How does a small protein grip a surface that asks for two kinds of chemistry at once? This site on a bacterial aldo/keto reductase offers a strand whose backbone can make hydrogen bonds, beside a helix that mixes greasy side chains with charged ones. A 64-residue minibinder has to suit both. All structures here are predicted, and every verdict on binding is computed from their interfaces rather than measured.

The target sequence: IARWGVSNLDIKAMTRMEEIDGADRCQTNQVLYHLGSRGVEYDLLPFLRERDMPMMAYSPLGRGGLLEHPALRAVADRHATEPAQIALAALLRLEDVVLIPKASTVAHVEANAEALDIRLDEEDFAVLDHAFLPPTKPEPLVII

The starting binder: QHGPGLFFELEGEDEDFVAVNAKIFVYEEKAYTLEEVLSLLSNEEDRELVRDLFEFLLEEEKER

Predicted structure:
Amino acid sequence: IARWGVSNLDIKAMTRMEEIDGADRCQTNQVLYHLGSRGVEYDLLPFLRERDMPMMAYSPLGRGGLLEHPALRAVADRHATEPAQIALAALLRLEDVVLIPKASTVAHVEANAEALDIRLDEEDFAVLDHAFLPPTKPEPLVII
Amino acid sequence: QHGPGLFFELEGEDEDFVAVNAKIFVYEEKAYTLEEVLSLLSNEEDRELVRDLFEFLLEEEKER
Repeated sequence: IARWGVSNLDIKAMTRMEEIDGADRCQTNQVLYHLGSRGVEYDLLPFLRERDMPMMAYSPLGRGGLLEHPALRAVADRHATEPAQIALAALLRLEDVVLIPKASTVAHVEANAEALDIRLDEEDFAVLDHAFLPPTKPEPLVII
Repeated sequence: QHGPGLFFELEGEDEDFVAVNAKIFVYEEKAYTLEEVLSLLSNEEDRELVRDLFEFLLEEEKER
């Protein structure tokens, strides 16, 4: 085995997995994360950060309704780009978050790379955090 | 994406296996049994790790 990771494990499950010999080689935990589902930011992300384990976001653009939100359009216009790019850039502001590593098309690879170049400022995050509230308490891991 | 899962890459090949709901492994839309996956591993340490992780994932699935 060259590399391995897990998906959809909450903190309790991760803690139990740590009792398995060789579990310290786990490279990532893949979980639902997008601006419409930010619960993992509260305790799971800090838990993974403490272990130097990146969090891998699946469905980072959410379902179709997320990209239609006026706040994403407003920020996208400020950066002369598209709402999808802003949604990705917001997640990638965290150095320990990675997007799904296997892109299905050339367009998806290019979209992910383009989002890395977008620099969101404090005004951008004020708009986004108002529209997509950060978590204020522990939330059960959402699995879809 | 359904429930706790495991994915891994084999050494020397570009093969990624994904455990779905801790019951089957999937690669290129084909389902694999635990025994089939174990037969692809070249050393006992890797087999024991995959067995232990698979068994762990089965227990996590029961507690959902």

Each step makes one or more swaps in the template, the best design so far.

What happens with Phe56→Gln and Glu60→Asp, both in the binder's second helix? Phe56 lies against the target's Leu9, Ala13, Arg16, Met17 and Ile20, while Glu60 touches target Ala13 and forms a salt bridge with Arg16. Predicted affinity is far lower, and the binder can no longer be placed reliably. Taking an aromatic ring off a mostly greasy patch is a likely cause, though the shorter acid may contribute.

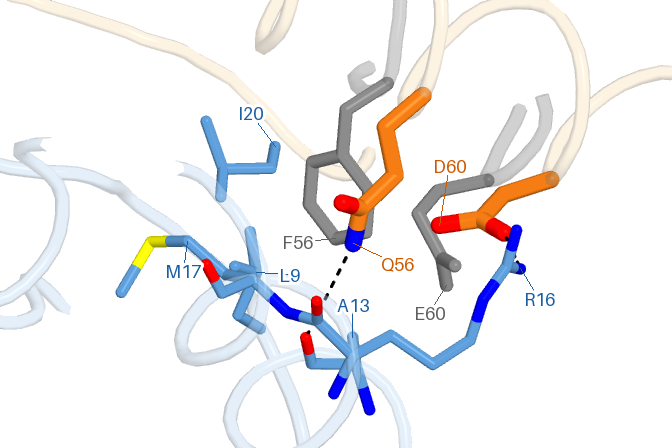
Phe56→Gln and Glu60→Asp, with old side chains in gray, new ones in orange, and target Leu9, Ala13, Arg16, Met17 and Ile20 in blue. Each close-up shows one of several predicted models, with close polar atoms joined by dashes; only those that persist from model to model count as bonds in the text.

What about Leu53→Glu, on the same helix? The leucine rests on target Trp4 and Met17. This swap alone is predicted to impair binding severely, leaving no trustworthy model of the complex. A carboxylate here would probably have to shed water with no positive charge to compensate.

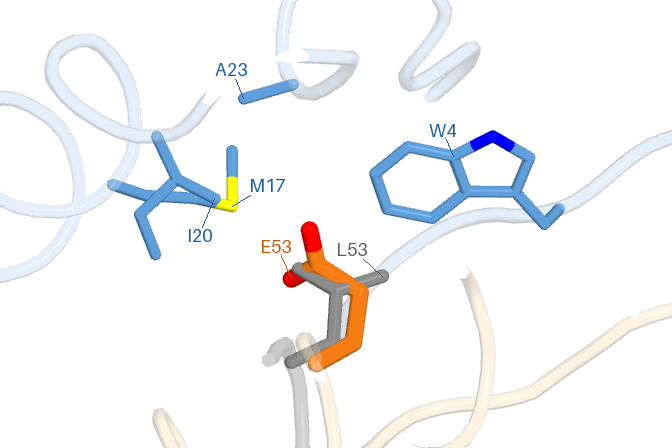
Leu53→Glu beside target Trp4, Met17, Ile20 and Ala23.

How does the binder's first strand respond to Phe7→Trp? Phe7 pairs its backbone with target Gly5 and touches the target's Gly5, Val6 and Thr28. Predicted binding is about the same, so the template keeps phenylalanine. Tryptophan preserves the backbone bond, lies along target Arg3, Trp4 and Gly5, and hydrogen-bonds to Thr28. There seems to be room for either ring.

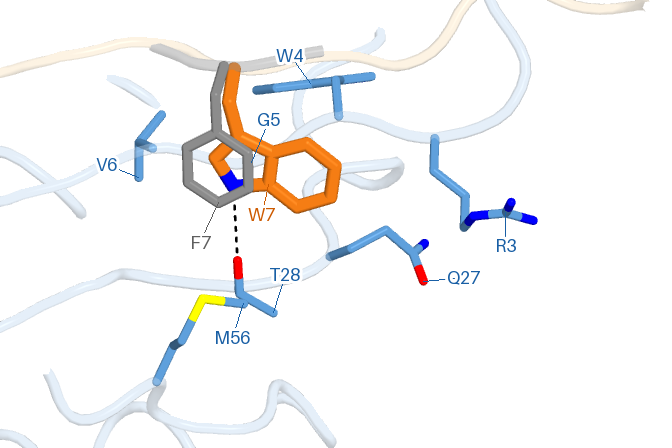
Phe7→Trp with target residues including Arg3, Trp4, Gly5, Val6 and Thr28.

What do two lysines do, Glu11→Lys and Val20→Lys? Glu11 sits in a loop against target Ile1 and Ala2, while Val20, in the binder's second strand, has no lasting contact with the target. The predicted effect is negative, and the binder's placement becomes uncertain. Added positive charge near target Arg3 could be unwelcome, or Lys20 could disturb the binder's own fold.

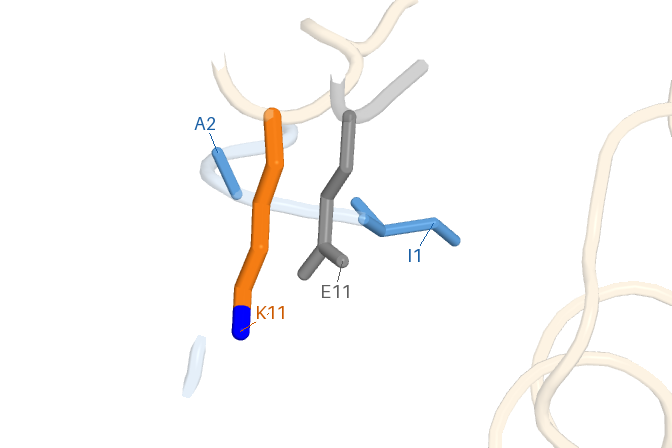
Glu11→Lys next to target Ile1 and Ala2.

Where do Leu6→Ala, Val20→Leu and Glu60→Trp lead? Leu6, in the first strand, touches target Trp4, Val20 is off the interface, and Glu60 meets target Ala13 and pairs with Arg16. Together they are predicted to improve binding, and this design becomes the template. Trp60 spreads across target Lys12, Ala13 and Arg16, while Ala6 only grazes the target strand. The binder's Gly5 loses a hydrogen bond to target Ser7, and its Leu49 leaves target Gly22. A broad ring over the hydrocarbon stems of lysine and arginine may outweigh those losses, but no single swap can be credited.

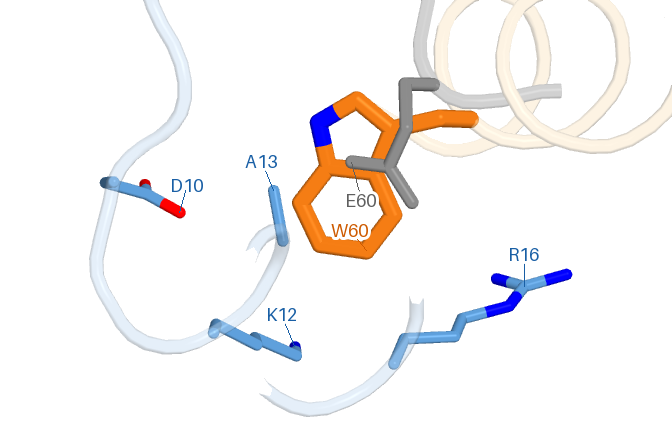
Glu60→Trp among target Asp10, Lys12, Ala13 and Arg16.

What comes of Gly3→Glu, Pro4→His and Gly5→Leu, at the entrance to the first strand? The binder's Gly3 and Gly5 use their backbones to bond with target Asn8 and Ser7 respectively, and Pro4 brushes the same stretch. The result is a far poorer predicted binder, with no dependable bound arrangement. Glycine and proline may permit a backbone shape and close approach that these replacements cannot match.

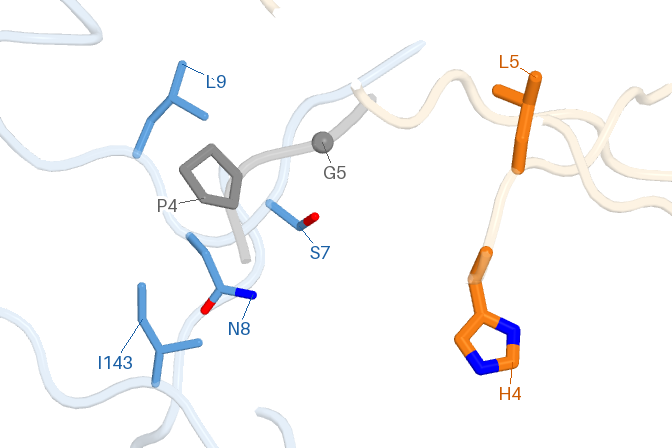
Pro4→His and Gly5→Leu in an overlay, with target Ser7, Asn8, Leu9 and Ile143.

And Glu9→Trp, Glu11→Gly and Glu63→Gly? Glu9, in the first strand, pairs its backbone with target Ala2 and Arg3 and makes a salt bridge to that arginine. Glu11 touches target Ile1 and Ala2, and Glu63, in the second helix, bridges to target Arg16. The trio is predicted to diminish binding. Trp9 keeps the backbone pairing and leans on target Arg3 and Trp4, but both salt bridges vanish and the glycines offer almost no contact, which plausibly explains the decline.

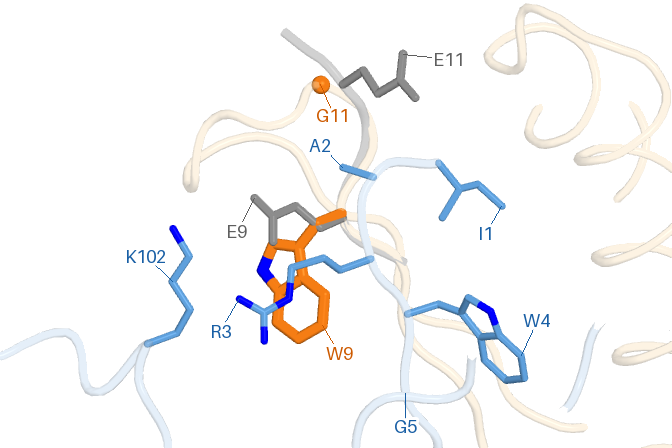
Glu9→Trp and Glu11→Gly with target residues including Ile1, Ala2, Arg3 and Trp4.

Does Val26→Pro matter, in a binder loop with no persistent target contact? Predicted affinity is higher, and the proline joins the template. It makes no regular contact either, so the interface does not explain the gain. Proline restricts backbone motion and might steady the loop.

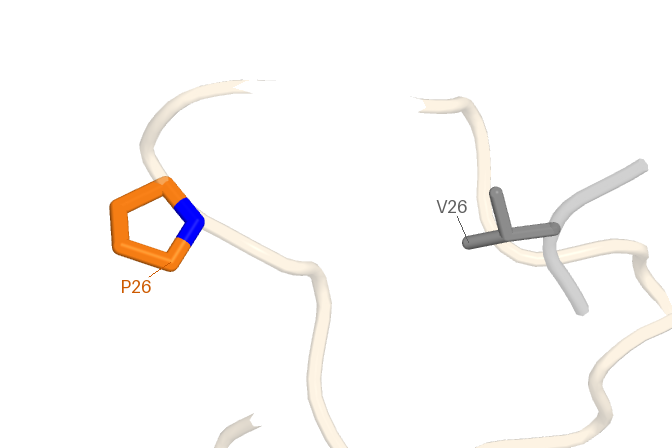
Val26→Pro in an overlay, with no target residue near enough to draw.

How do Ile24→Pro, Ser39→Ala and Leu49→Phe fare? Ile24, in a loop, and Ser39, in the first helix, are off the interface, while Leu49, in the second helix, touches target Trp4 and Gly22 in this template. The set is predicted to boost binding and is carried forward. Phe49 keeps those partners and reaches target Ile20, which the binder's Asp52 stops touching. The ring may fill this hydrophobic space better, although Pro24 and Ala39, still out of contact, could help through the fold.

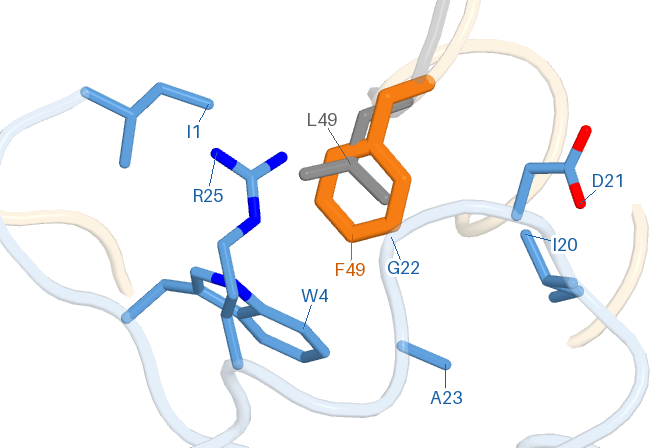
Leu49→Phe with target residues including Trp4, Ile20, Asp21 and Gly22.

What follows from Glu9→Lys and Glu11→Leu? Glu9 holds its salt bridge to target Arg3, and Glu11 lies against target Ile1 and Ala2. The predicted effect is strongly negative. Lys9 retains the backbone pairing and still touches Arg3, but the salt bridge is gone and Leu11 falls out of contact. Replacing attraction with repulsion beside the arginine is a likely part of the cost.

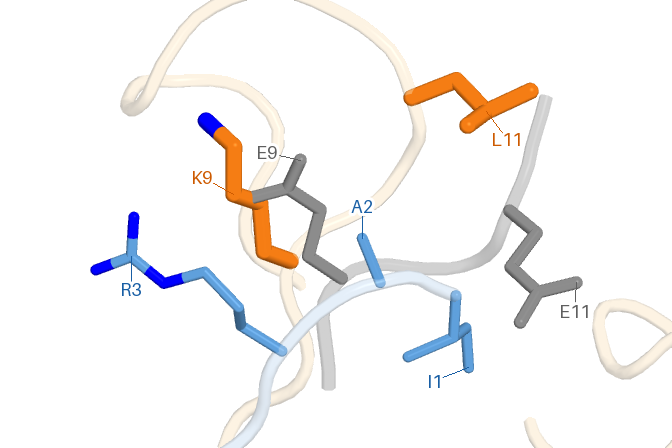
Glu9→Lys and Glu11→Leu beside target Ile1, Ala2 and Arg3.

What is the effect of Pro4→Met, Ala6→Ser and Phe56→Tyr? Pro4 and Ala6 only skim the target, whereas Phe56 sits on its Ala13, Arg16, Met17 and Ile20. These swaps are predicted to impair binding greatly, and no convincing complex emerges. Tyrosine's hydroxyl may be hard to bury in that patch, but the changes in and before the strand could equally be responsible.

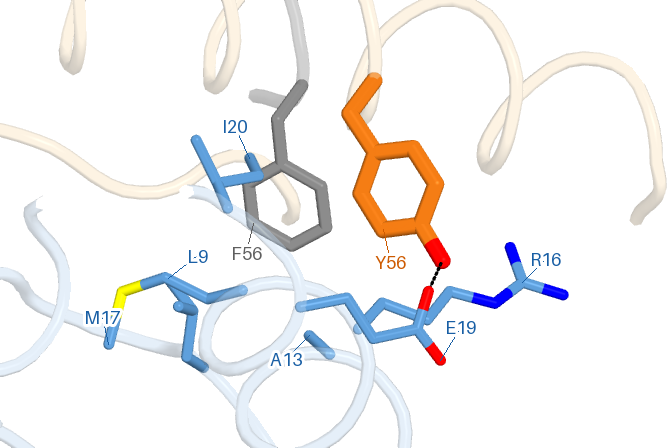
Phe56→Tyr with target residues including Ala13, Arg16, Met17 and Ile20.

How about Ala6→Ile, Glu9→Trp and Phe49→Glu? Ala6 grazes the target strand, Glu9 bridges to target Arg3, and Phe49 covers target Trp4, Ile20 and Gly22. Predicted affinity is much lower. Glu49 finds a hydrogen bond to target Trp4 and a salt bridge to Arg25, while Ile6 makes only faint contact. Meanwhile Trp9 lacks the old salt bridge, and the binder's Leu53 loses target Met17. New polar contacts apparently need not repay lost packing and a lost charge pair.

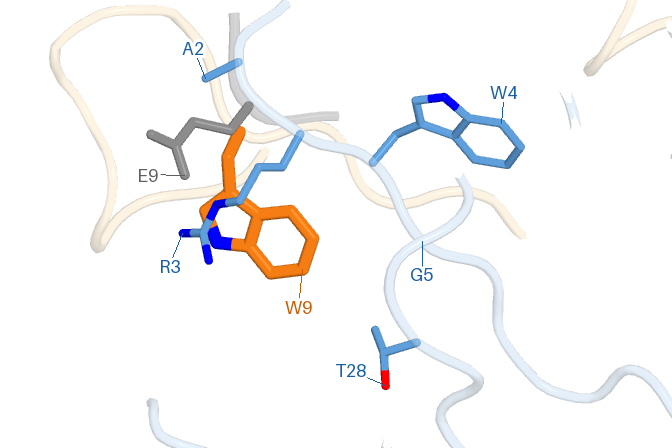
Glu9→Trp near target Ala2, Arg3, Trp4, Gly5 and Thr28.

What do two loop swaps, His2→Asn and Glu13→Val, bring? His2 shares a backbone hydrogen bond with target Ile144, and Glu13 has no stable target partner. This is a better predicted binder, and it becomes the template. Asn2 only brushes target Asn8, Ile143 and Ile144, while the binder's Leu10 takes over from Glu11 against target Ile1. That greasier pairing might help, but the contacts give no clear explanation.

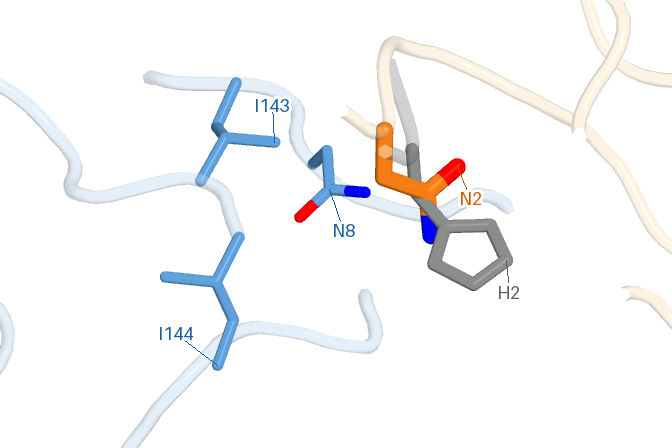
His2→Asn with target Asn8, Ile143 and Ile144.

Where do Glu9→Gln, Glu11→Ile and Phe49→Tyr take the design? Glu9 pairs with target Arg3, Glu11 now just grazes target Ala2, and Phe49 contacts target Trp4, Ile20, Asp21 and Gly22. The combination is predicted to diminish binding sharply, with no reliable placement. Glutamine cannot form the salt bridge and tyrosine brings a hydroxyl to a greasy contact, so either could be costly, as could losing the acid at position 11.

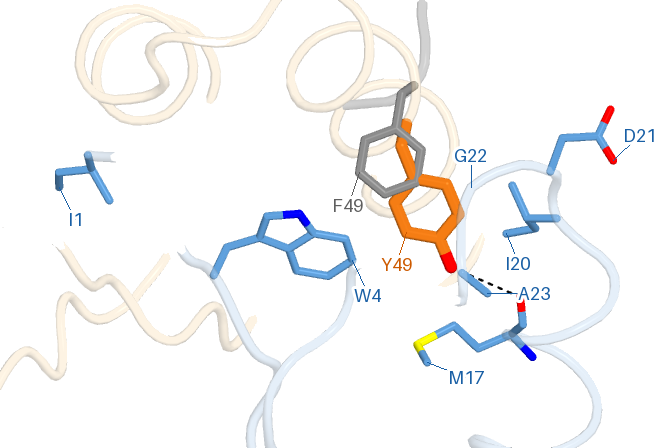
Phe49→Tyr with target residues including Trp4, Met17, Ile20, Asp21 and Gly22.

What changes with Asp14→Glu, Ser42→Lys and Trp60→Val? The first two are loop positions off the interface, while Trp60 covers target Lys12, Ala13 and Arg16. Predicted affinity is essentially unchanged, and the template stays. Val60 touches only Ala13 on the target, and the binder's Glu59 gains a salt bridge to target Arg16. That bridge may compensate, or the large ring may matter less than its contacts suggest.

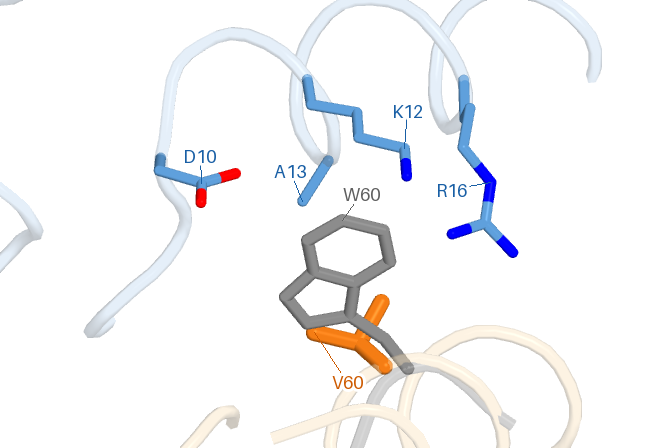
Trp60→Val among target Asp10, Lys12, Ala13 and Arg16.

Do Lys23→Val, Glu28→Asp and Glu48→Lys make a difference? The first two lie in binder loops and the third in the second helix, none in sustained contact with the target. The predicted effect is neutral, so they are not kept. The new side chains also stay off the interface, which may be why, and the binder's Phe49 merely trades target Asp21 for Ala23.

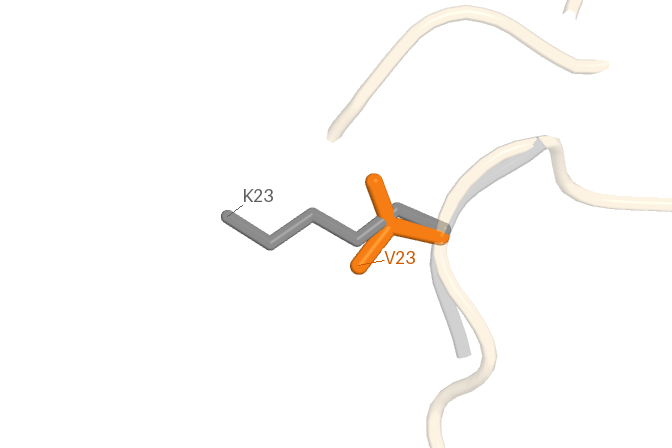
Lys23→Val, with no target residue close enough to show.

The best design overall carries His2→Asn, Leu6→Ala, Glu13→Val, Val20→Leu, Ile24→Pro, Val26→Pro, Ser39→Ala, Leu49→Phe and Glu60→Trp. It is a far better predicted binder than the start, and its interface is modelled with confidence.

Its sequence: QNGPGAFFELEGVDEDFVALNAKPFPYEEKAYTLEEVLALLSNEEDREFVRDLFEFLLEWEKER

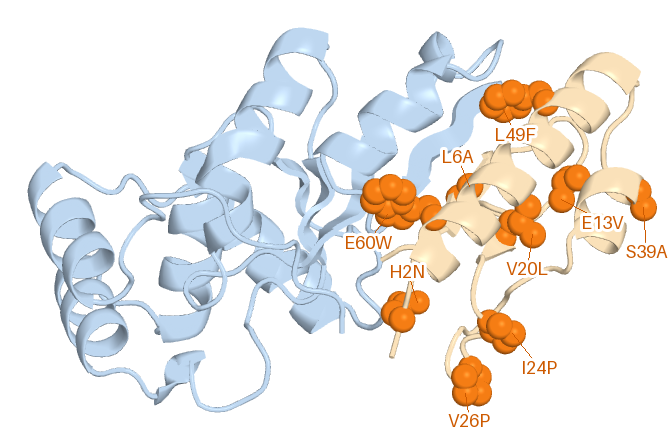
The whole final complex, with the target in pale blue, the binder in pale orange, and side chains that differ from the start as orange spheres.

The predictions favor a binder that pairs a strand with the target's strand and lays a hydrophobic helix face beside it. The backbones of binder Gly3, Gly5, Phe7 and Glu9 bond along the target from Asn8 back to Ala2. Position 7 accepts phenylalanine or tryptophan, and position 9 appears to want an acid facing target Arg3. Every design lacking Glu9 has lower predicted affinity, though each also carries other swaps. Binder Phe8, Leu10, Leu41 and Asp46 surround target Ile1, but their alternatives are untested.

On the binder's helix, the predictions favor Phe49, Leu53 and Phe56 over the patch formed by target Trp4, Met17 and Ile20. Position 60 can hold tryptophan or valine, with a nearby acid such as Glu63 meeting target Arg16. Away from the interface, proline is favored at loop position 26. The clearest thing to avoid is an acid at binder position 53. On the less direct evidence of combined swaps, the predictions also disfavor polar replacements at 49 and 56, even tyrosine, removing the acids at 9 and 11, and bulky substitutes for the binder's Gly3, Pro4 and Gly5.